# Side-chain substitutions in a minibinder against a BMC domain-containing protein

The target was a BMC domain-containing protein from a Tectomicrobia bacterium.

Target sequence: MPQISLGLVEVRSYVALIEAIDAMLKAANVKIIQYEKVGGGLVSVCISGDIGAVRVAIEAGQAVASRISEAKSALIANPNQELFPLLNANPSVSTL

Starting minibinder sequence: SDEEEIEKLIRELAEYLSQLRGEEFLPKLRIFVYIMLNNGESEEEIIEDLREIIEEIKERLESQ

This is the structural model for those sequences.
């Protein structure tokens, strides 16, 4: 069974988030699994993939986003399986 | 229709972003809207988000 890691990128600008998403998708084989508006201009995106792909992706995303707005990232290398709702072969993106 | 409104907003946002950043943004914006749809947002929620992004870009352009 492949291990699924999670990555998070959090910024204070929609422009920074869009640039980060583009950079992450181009940098590695990852999927966007959630986007969240936290409030006060703070927005975040959660990605999934193998640990190497997620690490490369969030590093690229944070680097691009930091030119535009304060950017934070986090890696969850081996998340608790209870964090993942059922994943299946449907083309829809999994929820957390 | 909401689909037509979303397409109009995406194109408007792409024009504003080109003015701000000097590069094409339309493909990136289509990816972002796709993410919103897969996140389960209604078309109405996507329209609201796109309008908020347009306002952010306008503010950045006016402050230059």
């Amino acid at each position: 069974m492949p291990q699924i890691s999670l990555g998070l990128v959090e910024v204070r600008s929609y422009v920074a988030l869009i640039e980060a998403i583009d950079a992450m998708l181009k940098a590695a084989n990852v999927k966007i699994i959630q986007y969240e508006k936290v409030g006060g201009g703070l927005v975040s995106v959660c990605i999934s993939g193998d640990i190497g792909a997620v690490r490369v992706a969030i590093e690229a995303g944070q680097a691009v986003a930091s030119r535009i707005s304060e950017a934070k990232s986090a890696l969850i290398a081996n998340p608790n399986q209870e964090l993942f709702p059922l994943l299946n072969a449907n083309p829809s993106v999994s929820t957390l | 229709s909401d689909e037509e409104e979303i397409e109009k907003l995406i194109r408007e946002l792409a024009e504003y972003l080109s003015q701000l950043r000097g590069e094409e943004f339309l493909p990136k914006l289509r990816i972002f809207v796709y993410i919103m749809l897969n996140n389960g947002e209604s078309e109405e929620e996507i329209i609201e988000d796109l309008r908020e992004i347009i306002e952010e870009i306008k503010e950045r352009l006016e402050s230059q």

Nothing here was measured; every structure and outcome is a computed prediction.

1. The first round applied F32A+E41D to the starting design, which served as the initial reference, and computed binding went down. Binder Phe32, on helix 2, had rested against target Tyr14, Leu17, Ile18, Ile21 and Tyr35, while binder Glu41, in a loop, also met Tyr35. The variant could not be placed reliably on the target. Alanine probably left this hydrophobic patch uncovered, although the shorter aspartate may have contributed. The pair was dropped.

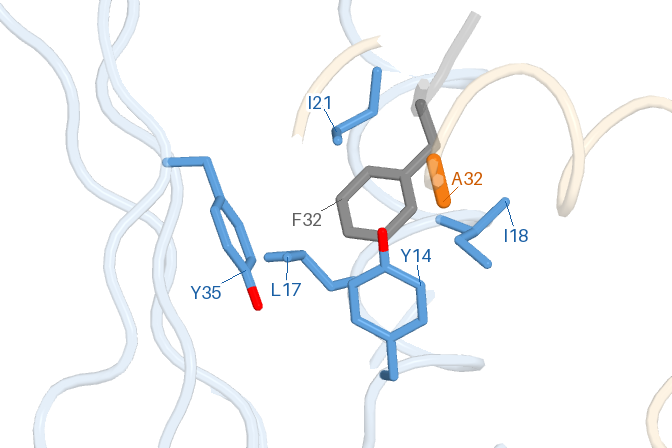
F32A beside target Tyr14, Ile18, Ile21 and Tyr35, with the old side chain gray, the new one orange and target residues blue. Throughout, dashed lines are the polar contacts of just the one model drawn; the text goes by what most predictions agree on, which may be fewer bonds.

2. K28R+E56Y was predicted to be damaging and was not kept. Binder Lys28, on helix 2, had formed salt bridges with target Glu19 and Asp22. Binder Glu56, on helix 3, had hydrogen-bonded to target Ser13 and the backbone of Tyr14. No dependable model of the new complex emerged. Arginine preserves the positive charge, so replacing a carboxylate with a bulky ring seems the likelier cause, but the two were not separated.

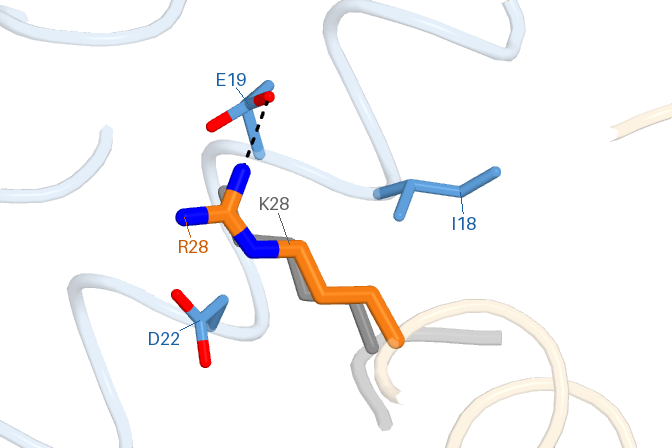
K28R with target Ile18, Glu19 and Asp22.

3. With L17V+I53P, computed binding fell, and the reference stood. The binder's Leu17, on helix 1, had touched target Val15, and its Ile53, on helix 3, had lain against target Tyr14 and Ile18. The variant's position was uncertain. Proline lacks the amide hydrogen that a helix needs and may have distorted helix 3, while the smaller valine may have fallen short of the target.

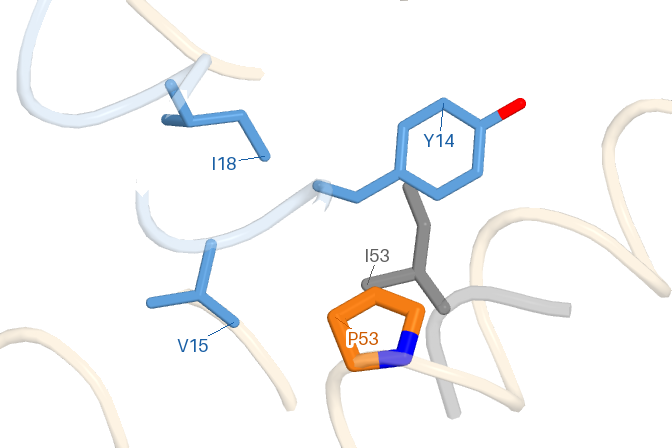
I53P near target Tyr14, Val15 and Ile18.

4. F25Y+I35N, both on helix 2, was predicted to be neutral and was not adopted. Binder Tyr25 kept the phenylalanine's contact with target Glu19, added a hydrogen bond to it and reached target Ile18. Binder Asn35 still met target Ile32 but lost the isoleucine's contact with Ile21. Some contacts with target Tyr14 and Tyr35 also disappeared. Gains at one position may have offset losses at the other.

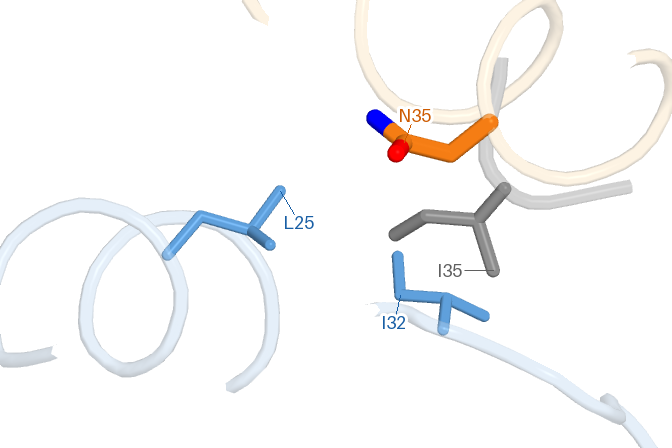
I35N with target Leu25 and Ile32, the old binder superimposed on the new pose.

5. The combination K28R+I53E was predicted to be deleterious and was discarded. It altered the binder lysine that paired with target Glu19 and Asp22 and the isoleucine that covered target Tyr14 and Ile18, and it gave no trustworthy binding geometry. Burying a glutamate against nonpolar side chains is usually costly. However, K28R had now appeared in two unfavorable pairs and could not be assumed harmless.

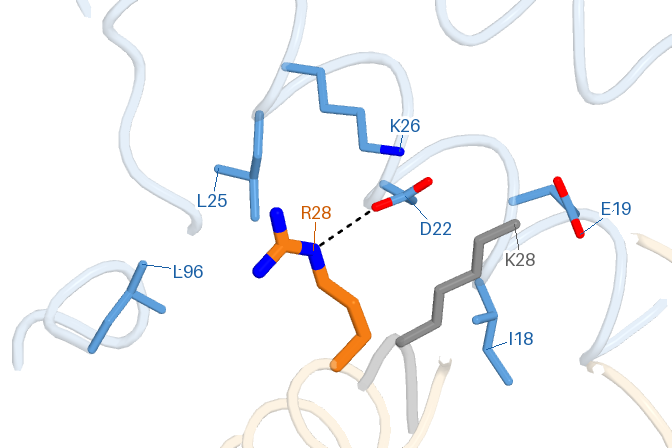
K28R amid target Ile18, Glu19, Asp22, Leu25 and Lys26.

6. E23D+F32H lowered computed binding, leaving the reference unchanged. Binder Glu23, in a loop, had sat close to the like charge of target Glu19, and aspartate retains that charge. Histidine keeps a ring at binder position 32 but is smaller and more polar than phenylalanine. The new contacts could not be established, though the result, like that of round 1, suggested that the patch around target Ile18 needs a substantial nonpolar partner.

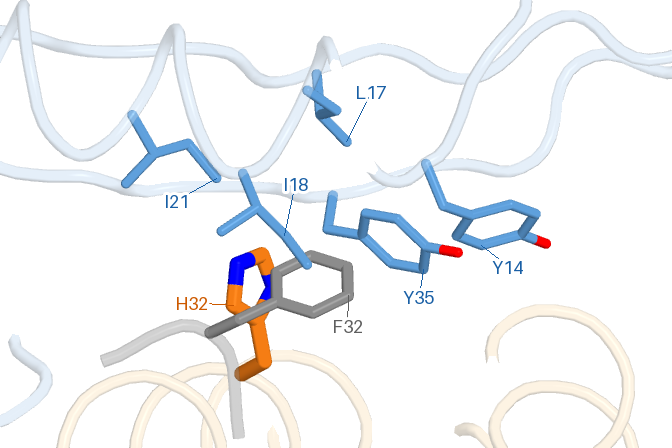
F32H with target Tyr14, Leu17, Ile18, Ile21 and Tyr35.

7. R21Q+N38A was predicted to be tolerated, with no gain to carry forward. Binder Arg21, on helix 1, gave up its salt bridge with target Glu19, and the glutamine only grazed target Val15, Glu19 and Ile68. On helix 2, binder Asn38 had lacked a stable partner, and alanine just brushed target Asn90. Binder Ile53 also lost contact with target Ile18. The arginine's salt bridge therefore appeared dispensable.

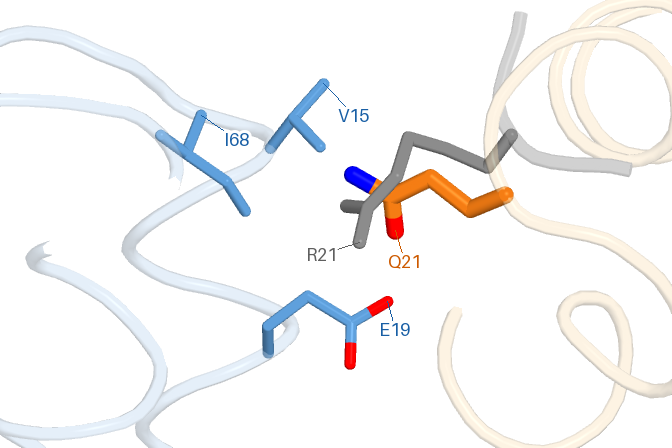
R21Q near target Val15, Glu19 and Ile68.

8. Computed binding went down with N38W+E56L, and the pair was set aside. Leucine cannot make the hydrogen bonds that binder Glu56 had formed with target Ser13 and the Tyr14 backbone, and tryptophan added considerable bulk where binder Asn38 had made no lasting contact. Either could have been responsible, and the modelled complex was too uncertain to distinguish them.

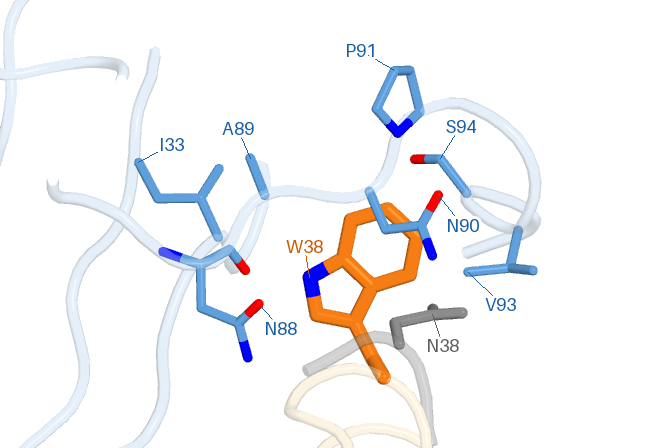
N38W with target Ile33, Asn88, Asn90 and Val93.

9. R21L+E41L was predicted to be advantageous and became the reference. Binder Leu21 lost the arginine's salt bridge with target Glu19 and only skimmed Val15, while binder Leu41 lay against target Tyr35 as the glutamate had. Binder Phe32 lost its contact with target Tyr14. These contacts do not explain the gain. Leucine may suit the tyrosine ring better than a charged group does, but neither substitution was tried alone.

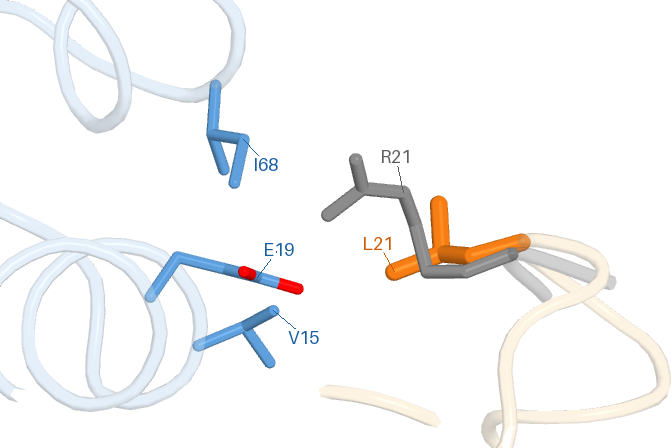
R21L beside target Val15, Glu19 and Ile68.

10. R11V+L29V was predicted to be damaging and was not retained. Binder position 11, on helix 1, had no persistent target contact before or after. On helix 2, binder Leu29 had only brushed target Ile18, and valine made no regular contact. So small a change at the interface explains little. Valine is a poorer helix former than arginine or leucine, so the cost may have arisen within the binder's own fold.

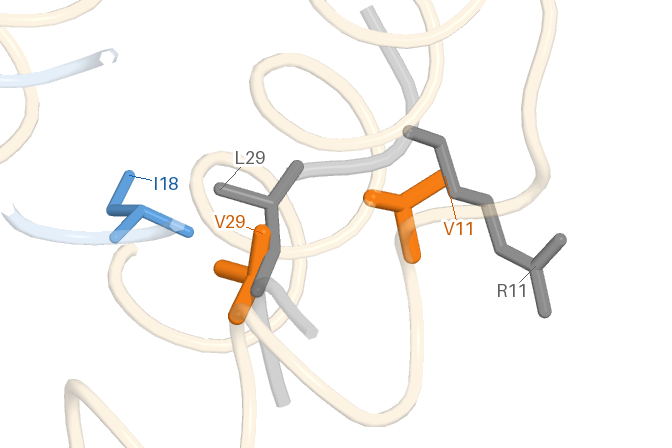
L29V and R11V, shown with target Ile18.

11. For F25D+E56A, computed binding dropped sharply, and the reference was kept. Binder Phe25 had rested on target Ile18 and Glu19, and binder Glu56 had hydrogen-bonded to target Ser13 and the Tyr14 backbone. The variant found no well-defined placement. Aspartate would bring a negative charge toward target Glu19 and alanine would remove those hydrogen bonds, so the design may have suffered at both sites.

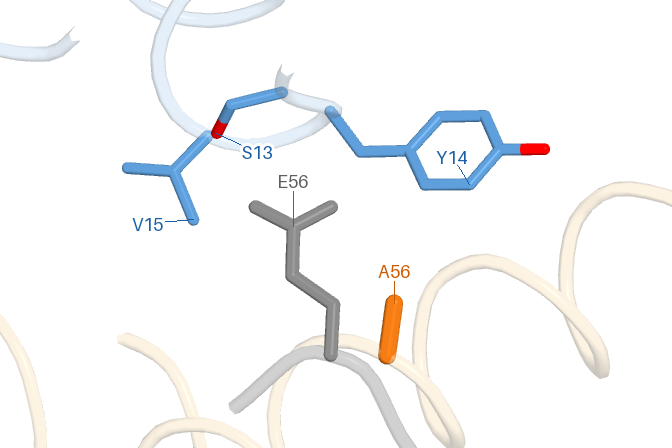
E56A with target Ser13, Tyr14 and Val15.

12. F32K+I35P was predicted to be strongly deleterious and was rejected. Together, binder Phe32 and Ile35 had covered target Leu17, Ile18, Ile21, Ile32 and Tyr35. No reliable complex was obtained, but general chemistry offers two likely reasons: lysine put a charge against a hydrophobic surface, and proline interrupted the helix that presented both side chains.

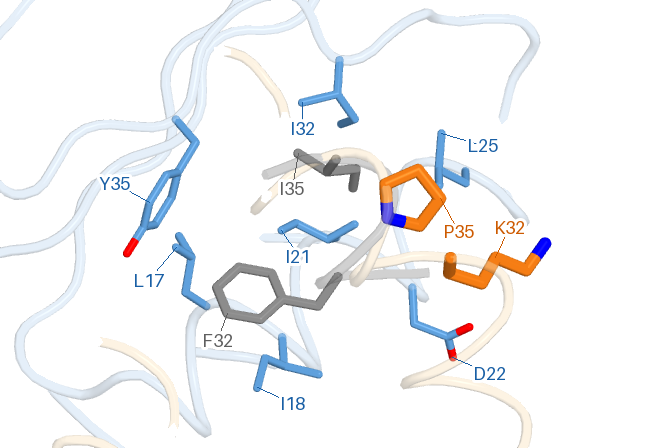
F32K+I35P overlaid on the earlier design's pose, with target Leu17, Ile18, Ile21, Ile32 and Tyr35.

13. With N39S+I53V, computed binding went up, and both substitutions entered the reference. In the loop after helix 2, binder Ser39 kept the asparagine's contacts with target Gln34 and Tyr35, including the hydrogen bond to the Tyr35 backbone, and added backbone hydrogen bonds to target Gln34 and Asn88. Binder Val53 met target Tyr14, as isoleucine had. Binder Lys28 now reached target Ile18, and binder Phe32 regained target Tyr14. The smaller side chains may jointly have let the binder settle more closely.

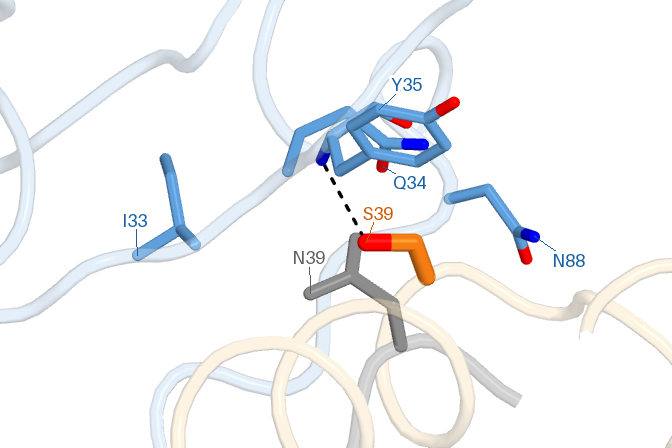
N39S near target Ile33, Gln34, Tyr35 and Asn88.

14. The pair F32W+S39L was predicted to be highly damaging and was dropped. Binder Trp32 still touched target Tyr14, Ile18 and Tyr35 but no longer Leu17 or Ile21. Binder Leu39 spread along target Ile32 to Tyr35 without any of the serine's hydrogen bonds. Binder Lys28, Ile35 and Glu56 also lost packing. The extra bulk may have shifted the binder, and the leucine's new contacts apparently did not compensate.

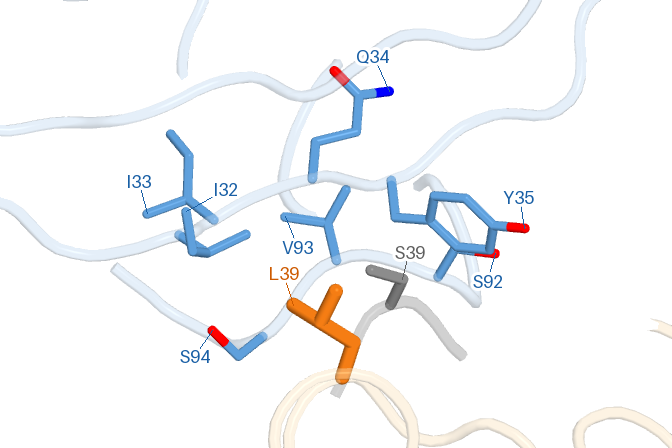
S39L with target Ile32, Ile33, Gln34 and Tyr35.

15. F25R+E52W reduced computed binding and was not kept. Binder Arg25 replaced the phenylalanine's packing against target Glu19 with a salt bridge. On helix 3, binder Trp52 stayed against target Tyr14 but lost the glutamate's hydrogen bond to it and the salt bridge with target Lys37. Among other shifts, binder Phe32 left target Tyr14, and binder Ser39 lost its hydrogen bond to target Gln34. These losses seem to have outweighed the new charge pair.

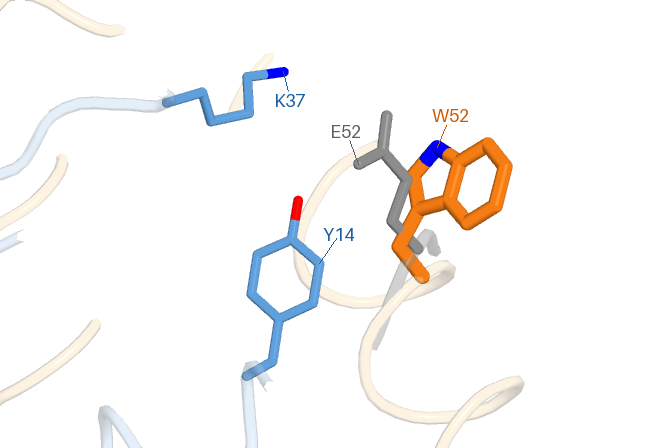
E52W beside target Tyr14 and Lys37.

16. E56D+I57A, both on helix 3, was predicted to be beneficial and became the reference. Binder Asp56 kept the hydrogen bonds to target Ser13 and the Tyr14 backbone and added one to the Val15 backbone, although it packed less widely. Binder position 57 made only glancing contact with target Val15 in either form. Elsewhere, binder Leu20 met target Val15, and binder Leu21 and Lys28 replaced Phe25 against target Glu19, from which binder Glu23 was now farther away. The shorter carboxylate plausibly fitted the target backbone better, though the alanine may have shared in the gain.

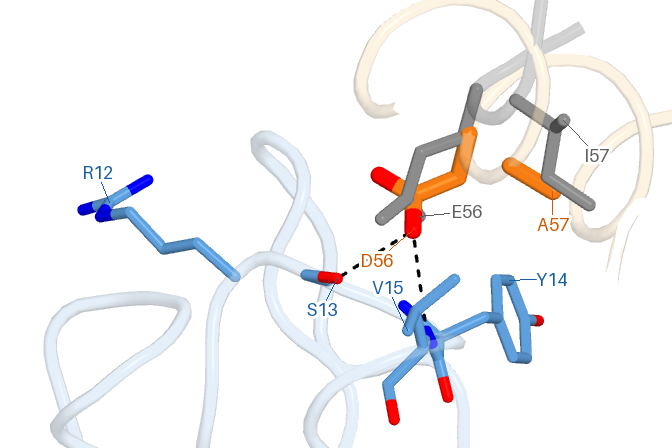
E56D+I57A with target Arg12, Ser13, Tyr14 and Val15.

17. After I35V+L37R, computed binding fell steeply, so the reference stayed. Binder Ile35 had touched target Ile21, Ile32 and Tyr35, whereas valine reached only Ile32. Binder position 37, also on helix 2, had no consistent target contact with either residue. The packing newly gained by binder Leu20, Leu21 and Lys28 disappeared. Valine may have underfilled the hydrophobic patch, and arginine may have disturbed the binder's own structure.

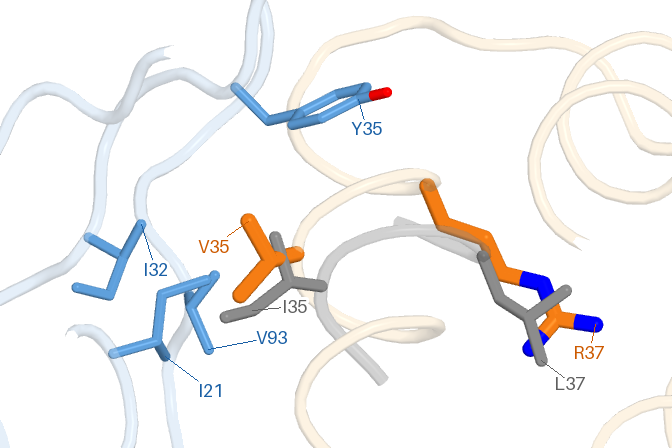
I35V+L37R near target Ile21, Ile32, Tyr35 and Val93.

18. N38G+E52F was predicted to be severely deleterious and was discarded. Binder Asn38 had by now come to rest against target Val93, which glycine hardly reached. Binder Phe52 kept contact with target Tyr14 but could not pair with Lys37. Packing against target Val15, Glu19 and Leu25 was lost, despite new contacts with Ile18 and Asp22. The missing salt bridge and glycine's tendency to loosen a helix were both plausible causes.

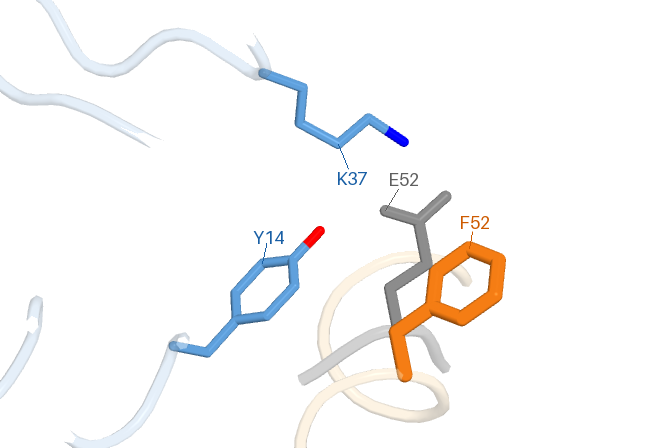
E52F with target Tyr14 and Lys37.

19. L37R+E52F sent computed binding down and was not adopted. Binder Arg37, like the leucine, had no lasting target partner, and binder Phe52 again kept target Tyr14 while giving up the salt bridge with Lys37. Binder Leu20 also lost target Val15. Every aromatic replacement of binder Glu52 had thus removed this salt bridge and fared worse, which suggested a role for the charge, although each came with a second substitution.

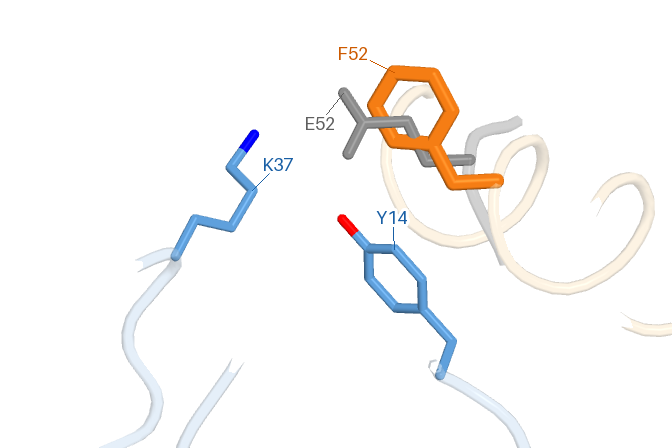
E52F shown next to target Tyr14 and Lys37.

The best design overall was the reference established in round 16. It carried R21L+N39S+E41L+I53V+E56D+I57A, was predicted to bind far better than the starting design, and had a confidently modelled interface.

Final sequence: SDEEEIEKLIRELAEYLSQLLGEEFLPKLRIFVYIMLNSGLSEEEIIEDLREVIEDAKERLESQ

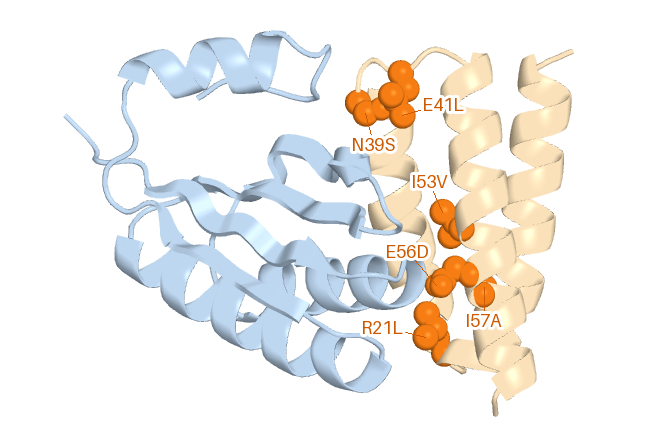
The whole final complex, with the target pale blue, the binder pale orange and side chains that differ from the start as orange spheres.

The predictions favor a binder whose helix 2 presents a well-fitted nonpolar face. In the final model, binder Phe32 met target Tyr14 and Ile18, and binder Ile35 met target Ile21, Ile32 and Tyr35. Binder Ile31 and Met36 extended this face to target Leu25 and Tyr35, while binder Leu20 and Leu21 covered target Val15 and Glu19.

Around that center, the predictions favor matched polar groups. These are a lysine at binder position 28 for target Glu19, acidic residues at binder positions 48, 49 and 52 for target Lys37, and a carboxylate at binder position 56 for target Ser13 and the adjoining backbone, supported by binder Arg60 at target Ser13 and Ile68. Binder Leu21, Ser39, Leu41, Val53, Asp56 and Ala57 all arrived in favorable pairs, so their individual worth is uncertain, and Ser39 and Leu41 were not among the final model's main contacts.

Although the evidence comes from paired substitutions, the predictions argue against replacing binder Phe32 with a smaller, charged or bulkier residue, removing the negative charge at binder position 52 or 56, or placing proline or glycine in the helices that face the target.